Side-chain replacements in an antibody Fv against an Ekhidna DUF4296 protein

The target was the DUF4296 domain-containing protein from Ekhidna: MRSIFLTVLVIVCSCTGSNVPEDLINREKMVKVMTEIHLLESKISNLYLADGDSIQVVYDHYEKLLFQDLGITQDQYERSFNYYVDNPNEFEKIYTTVVDSLMEKEKRFK

The starting antibody Fv was: VH: QVQLVQSGSEVKKPGASVKVSCKASGYISRSAFISWVRQAPGQGLEWMGWIIYGSTKRKYGNNLQGRVTVTTDTSTATAYMEVRSLTSDDTAVYYCARQGIPPLGNLFDVWGQGTLVTVSS VL: DVVMTQSPLSLPVTLGQPASISCRSSQSLLSDNGNNYLNWFQQRPGQSPRRLIYKASNRDSGVPDRFSGSGSGTTFTLKISRVEAEDVGIYYCMQDLDTKYTFGQGTKVEIK

Predicted starting complex, target first:
Amino acid sequence: MRSIFLTVLVIVCSCTGSNVPEDLINREKMVKVMTEIHLLESKISNLYLADGDSIQVVYDHYEKLLFQDLGITQDQYERSFNYYVDNPNEFEKIYTTVVDSLMEKEKRFK
Amino acid sequence: QVQLVQSGSEVKKPGASVKVSCKASGYISRSAFISWVRQAPGQGLEWMGWIIYGSTKRKYGNNLQGRVTVTTDTSTATAYMEVRSLTSDDTAVYYCARQGIPPLGNLFDVWGQGTLVTVSS
Amino acid sequence: DVVMTQSPLSLPVTLGQPASISCRSSQSLLSDNGNNYLNWFQQRPGQSPRRLIYKASNRDSGVPDRFSGSGSGTTFTLKISRVEAEDVGIYYCMQDLDTKYTFGQGTKVEIK
């Protein structure tokens, strides 16, 4: 008497892409956001302060104000940044444009 | 100009844990990756993992089998790496490194001085 | 994981002569953007590693022009056009296409 084996097909969902946040900052805006963050970091790095912990407090304060001005939250930025980090080809397109933008701004101020 | 200063050497027994600190002089960018790399005596470099500074986003190497935890503390500009369940195969110099993705990091390739961890009975 | 294989593992060189180190990856490091995510590091005796080359062929700031990188896909080369005494050390390739970075085994460069 032949046994009938029921083959259960286990569908392995191979999610090769990461989960896309619903509030993902798109590439164009991400370029603007990251450019502004780099400019803020440059301004803060030029400050003379008594210790490095004071520099961090000043940076955190102005970063919060920057996010408010850009109409995003820190959590939204973090989720977007983490998504792009997991997608190197997309991240490279963003950071190439950020560098071009920073170099253009440097020319204007020289 | 930017330096990463690591905690001092340690001697541990098998089965113990070690936690190595890595403090930046001044500010660490939130775009920075903090990597941990180890080098056993006379051997090559082995990447252990990275964490994005001030983030929960991190990754680990396959050979560590869940024994490693990396963290950051933004209030002190310090990164930490902990290895649990130590064996003699974990004897190595442990480096932290700040590795930016060019061009955001402006090619930051800053390494700490290394921390020797010796695991012996 | 992406496996990185260097050749040779030991490279005795003569001062003033060229040197060449090969690195092979188990999968292509060429991205959709046309970039190869391959780095070269130098570790001088008693020192922490230092990056020399990124994206296969771009020298880091302060790296002498006698160092050059080339290659694409799975095969890469670091060349030193004229070896100097300070070039003694161990050289590593490293891929950063996969977010789990991997190093080659290292090539020890020594003066004959």

All structures and binding outcomes here were predicted by computation, with no laboratory measurement behind them.

1. H:S31V was predicted to diminish binding relative to the starting design, which remained the template, meaning the best design so far. (H: and L: mark the antibody's heavy and light chains, each numbered sequentially; target residues have no prefix.) The serine, in CDR-H1, had rested against F81, whereas the valine variant could not be placed reliably on the target. A branched, nonpolar side chain may have fitted this spot less well than a small hydroxyl-bearing one.

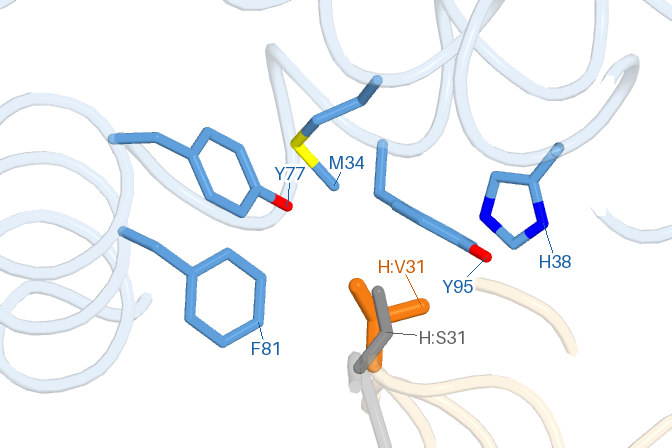
H:S31V is shown near target residues H38, Y77, F81 and Y95, with the old side chain in gray, the new one in orange and the target's residues in blue. Each close-up shows one of several predicted models, with close polar atoms joined by dashes; some don't hold up in repeat predictions, and the text doesn't count them.

2. The neighboring replacement H:R30N also diminished predicted binding and was dropped. The arginine had formed salt bridges with D60 and E63, acidic residues on a helical part of the target. Asparagine is shorter and uncharged, so the loss of that charge pairing was a likely cause, although the variant gave no dependable structure to confirm it.

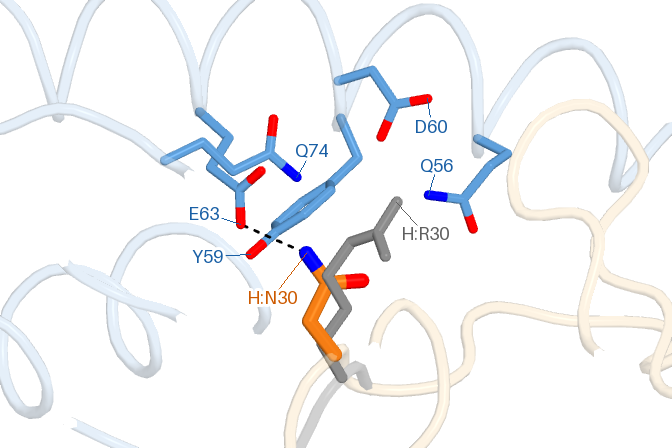
H:R30N is shown with target residues Q56, Y59, D60 and E63.

3. With H:Y27E, still in CDR-H1, binding was predicted to diminish, and the template kept its tyrosine. That residue had hydrogen-bonded to E41 while lying against E41 and Y59. Where the glutamate would sit was uncertain, but it presumably gave up the ring's packing surface and brought a negative charge toward the negative E41.

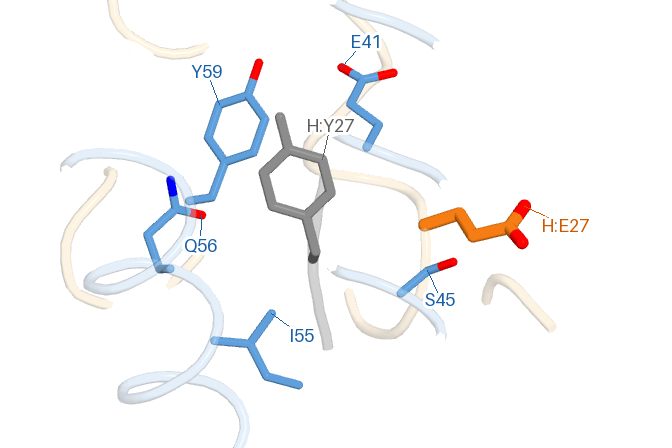
H:Y27E, laid onto the earlier design's pose, is shown with target residues E41, I55, Q56 and Y59.

4. L:N35E, in CDR-L1, left predicted binding about the same and was not kept. The asparagine had made a hydrogen bond to E92, while the glutamate only grazed that residue. Losing a hydrogen bond and placing one acid near another might be expected to carry a cost, so this contact probably contributed little.

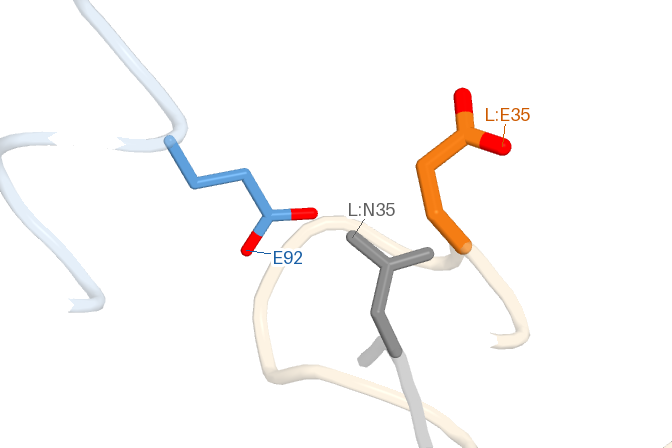
L:N35E is shown beside target residue E92.

5. The paired replacement H:I101Y/L:S31W made little difference to predicted binding, and the template stood. In CDR-H3, the isoleucine had packed against F91 and Y95, but the tyrosine merely brushed Y95. In CDR-L1, a serine in marginal contact with E92 became a tryptophan lying against P88 and N89. The antibody also shifted on the target. A loss in one loop may have offset a gain in the other, though this step could not separate them.

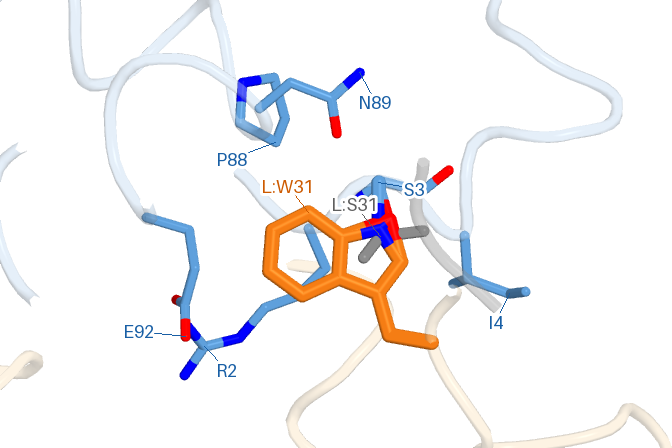
L:S31W is shown with target residues P88, N89 and E92.

6. Binding was likewise predicted to hold roughly steady with H:Y53S/L:K55R, and neither replacement was carried forward. H:Y53 in CDR-H2 had only skimmed Q56, and L:K55 in CDR-L2 had scarcely reached E92 and Y95. Such marginal contacts suggested there was little to lose, but the variant's placement was too uncertain to show what the new side chains did.

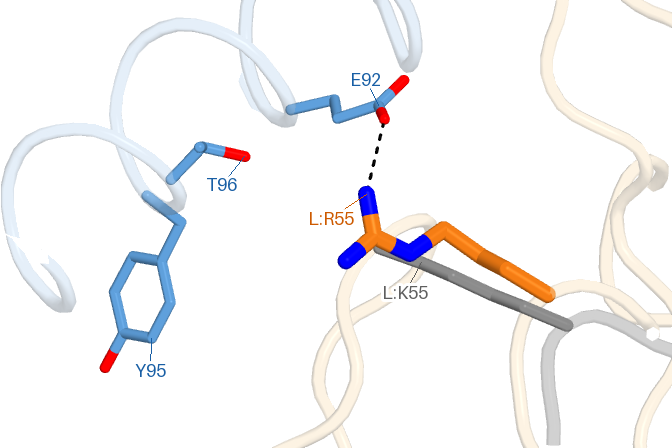
L:K55R is shown with target residues E92, Y95 and T96.

7. L:N33L was predicted to boost binding greatly, and this variant became the template. The CDR-L1 asparagine had packed against E92 and hydrogen-bonded to it. Leucine gave up that bond but lay against both E92 and K93. Glutamate and lysine carry their charges on hydrocarbon stems, and covering those stems with a nonpolar side chain may have been worth more than an exposed hydrogen bond competing with water. Elsewhere, H:Y27 gained packing against I55 and the backbone of L:D32 gained a hydrogen bond to N89, so part of the benefit may have been indirect.

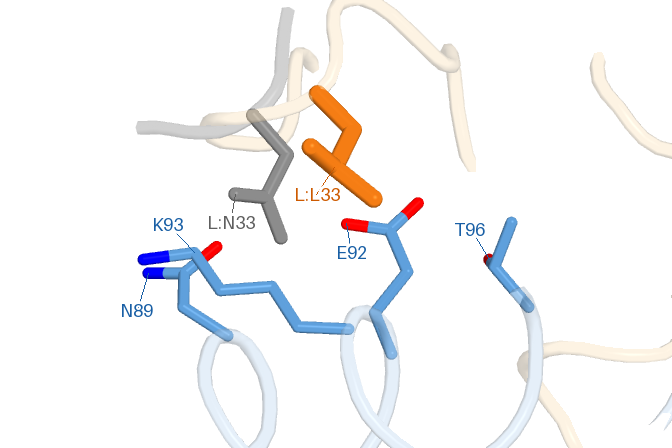
L:N33L is shown with target residues N89, E92, K93 and T96.

8. On the new template, H:T56S had no appreciable effect on predicted binding and was set aside. Threonine and serine alike made only glancing contact with E78 from CDR-H2. The methyl group that distinguishes them apparently did little at the interface.

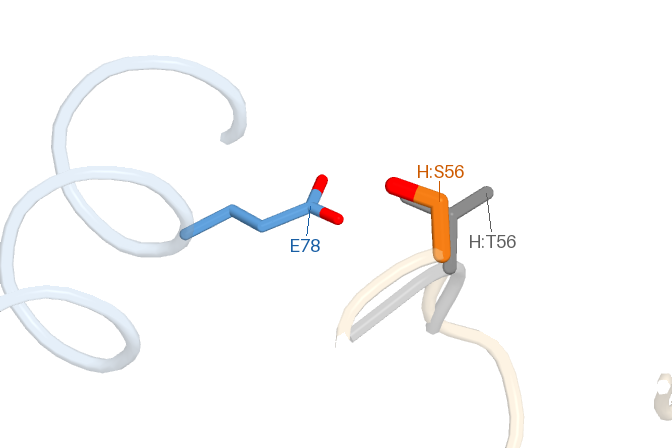
H:T56S is shown beside target residue E78.

9. Predicted binding diminished with H:F33V, so the phenylalanine stayed. Its ring had reached from CDR-H1 to V85, whereas the shorter valine found no consistent partner and the antibody moved on the target. New contacts appeared: a salt bridge from H:K23 to D53, a backbone hydrogen bond from H:I28 to Q56, and packing of H:R30 against Q74. However, the hydrogen bonds from H:Y27 to E41 and from the L:D32 backbone to N89 disappeared. The ring may have helped set an orientation that suited both chains.

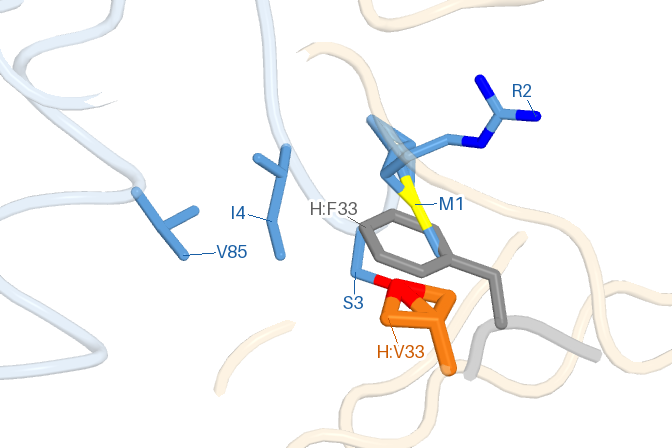
H:F33V is shown with target residue V85 and the target's N-terminal residues M1 to I4.

10. H:S29A/H:I101L was predicted to diminish binding, leaving the template unchanged. Alanine still touched E41 but lacked the serine's hydrogen bond to it, while leucine packed against F91 and Y95 as isoleucine had. Salt bridges formed from H:K23 to D53 and from H:R30 to E63. Against that, H:Y27 lost its hydrogen bond to E41, H:P103 its packing against Y95, and L:D32 its backbone bond to N89. Poorer hydrogen bonding around E41 was a plausible cause, but so was a subtly altered CDR-H3 fit, since neither replacement was tested alone.

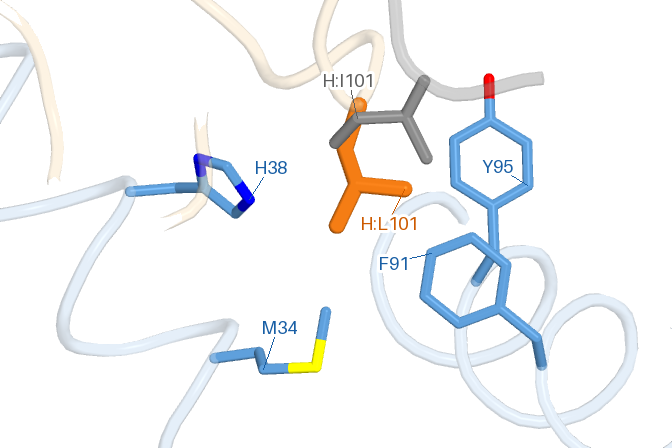
H:I101L is shown with target residues M34, H38, F91 and Y95.

11. L:S31G sharply diminished predicted binding and was discarded. In the current template this serine hydrogen-bonded to E92, a closer contact than it had made at step 5, and glycine hardly met that residue. Besides removing the hydroxyl, glycine allows more backbone motion, which may have loosened the loop carrying L:L33.

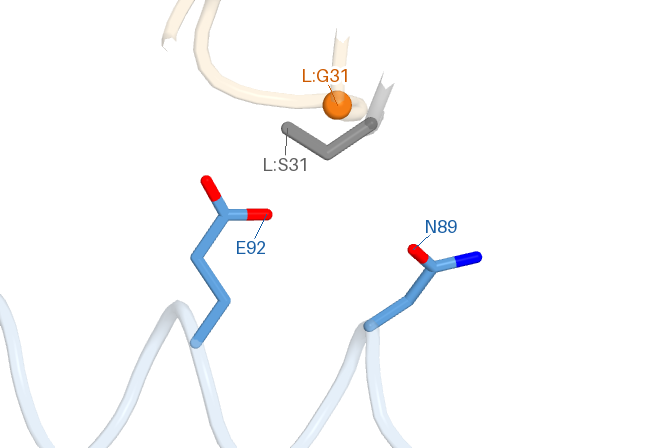
L:S31G is shown with target residues N89 and E92.

12. A larger residue at the same position, L:S31Y, was also predicted to diminish binding greatly, and the serine was retained. No reliable bound arrangement emerged for the variant. Tyrosine holds its hydroxyl much farther from the backbone and probably could not reproduce the serine's bond to E92. Bulk was not necessarily the whole explanation, since tryptophan had been tolerated at step 5, though alongside another replacement, in a shifted pose and before L:L33 was present.

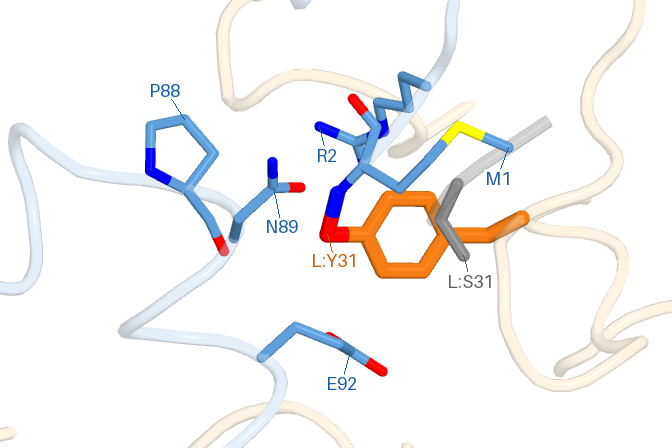
L:S31Y is shown with target residues P88, N89 and E92.

13. In CDR-L3, L:L97F boosted predicted binding and joined L:N33L in the template. The leucine had barely reached P88, whereas the phenylalanine settled against N89. Nearby, L:D32 exchanged a hydrogen bond to N89 for a salt bridge with K93. The larger, flat ring seemed to fill space that leucine had left open, and the new charge pair may have added to the gain.

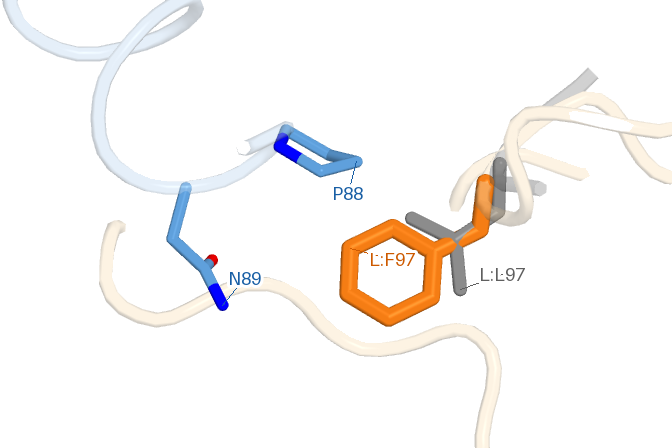
L:L97F is shown with target residues P88 and N89.

14. For H:K57N/L:L33N, the prediction was greatly diminished binding, and the pair was rejected. In CDR-H2, asparagine preserved the lysine's packing against N82 but not its salt bridge with D86. In CDR-L1, the restored asparagine touched E92 and hydrogen-bonded to T96 but no longer covered K93. H:Y27 gained packing against Y59, while H:R30 lost its own, along with its hydrogen bond to Q56 and its backbone bond to E41. Step 7 suggested that removing the leucine contributed; the cost of removing the lysine could not be separated out.

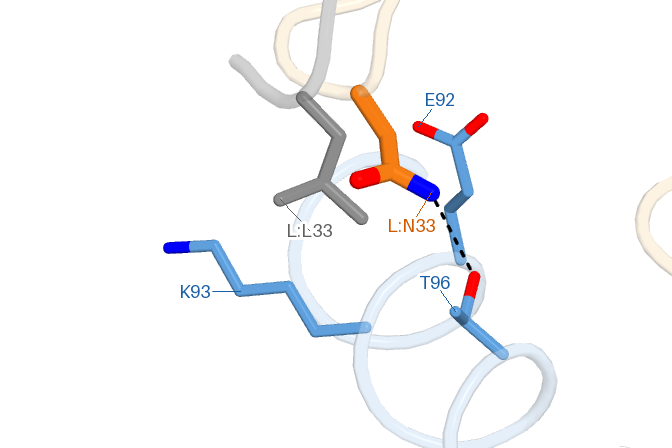
L:L33N is shown with target residues E92, K93 and T96.

15. H:S55R/H:I101P was predicted to boost binding, and both replacements entered the template. The CDR-H2 serine had only lightly touched E78 and N82, but arginine lay along E78 and formed salt bridges with E63 and E78. Proline maintained the isoleucine's packing against F91 and Y95. L:F97 gained contact with P88, although H:S31 no longer packed against F81, nor H:F33 and H:I52 against V85. A long, positive side chain plausibly suited the acidic patch, and proline may have stiffened CDR-H3, but the gain could be assigned only to the pair.

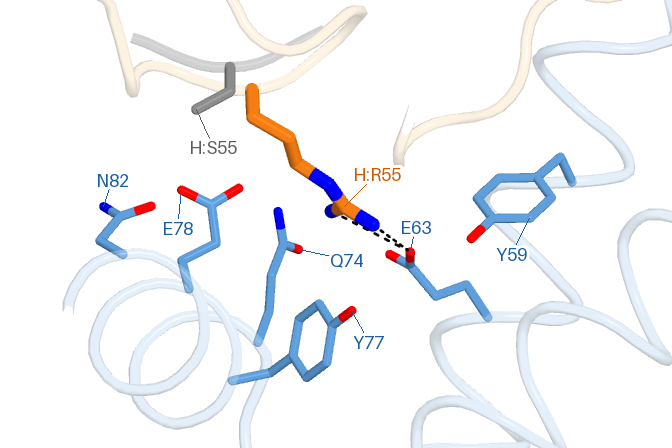
H:S55R is shown with target residues E63, Y77, E78 and N82.

16. L:D32E left predicted binding essentially unchanged, so the template kept its aspartate. Both acids packed against N89, hydrogen-bonded to it through the backbone and formed a salt bridge with K93. The flexible lysine could presumably accommodate either side-chain length.

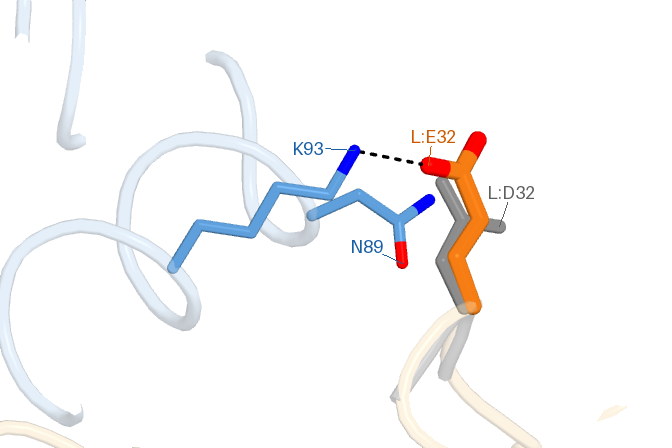
L:D32E is shown with target residues N89 and K93.

The best design overall was the template from step 15, carrying H:S55R/H:I101P/L:N33L/L:L97F. Together these replacements were predicted to boost binding greatly over the start, and the interface was modelled with confidence.

Its sequence was: VH: QVQLVQSGSEVKKPGASVKVSCKASGYISRSAFISWVRQAPGQGLEWMGWIIYGRTKRKYGNNLQGRVTVTTDTSTATAYMEVRSLTSDDTAVYYCARQGPPPLGNLFDVWGQGTLVTVSS VL: DVVMTQSPLSLPVTLGQPASISCRSSQSLLSDLGNNYLNWFQQRPGQSPRRLIYKASNRDSGVPDRFSGSGSGTTFTLKISRVEAEDVGIYYCMQDFDTKYTFGQGTKVEIK

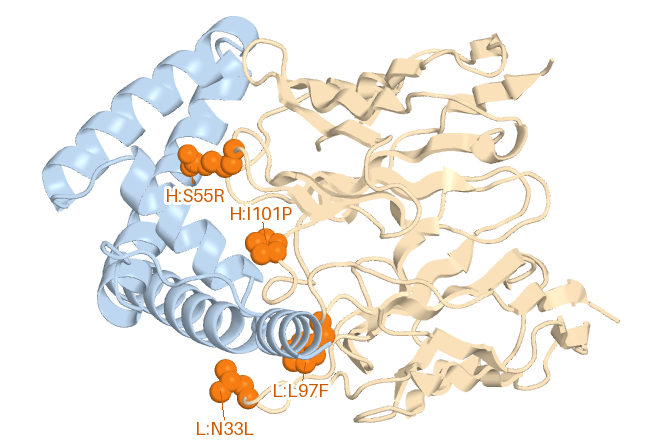
The whole final complex is shown with the target in pale blue, the antibody in pale orange and the side chains that differ from the start as orange spheres.

On the heavy chain, the predictions favored positive charges and hydrogen-bond donors facing the target's acidic helical surface. In the final model, H:R30 paired with D60, H:R55 with E63 and E78, and H:K57 and H:K59 with D86. H:Y27 and H:S29 hydrogen-bonded to E41, and the small H:S31 to Y95. Nonpolar side chains covered the target's hydrophobic residues, with H:W50 against V85, H:I52 against F81, and H:P101, H:P103 and H:L104 over the patch formed by F91 and Y95.

On the light chain, the predictions favored leucine at L:33 against E92 and K93, an aromatic ring at L:97 against P88 and N89, and serine at L:31 bonding to E92, each supported by single replacements. L:Y37 also held E92, and either acid served at L:32 opposite K93.

The changes to avoid, by these predictions, were glutamate at H:27, loss of the arginine at H:30, valine at H:31 or H:33, glycine or tyrosine at L:31, and a return to asparagine at L:33. The replacements tried at the marginal positions H:53, H:56 and L:55 made little predicted difference.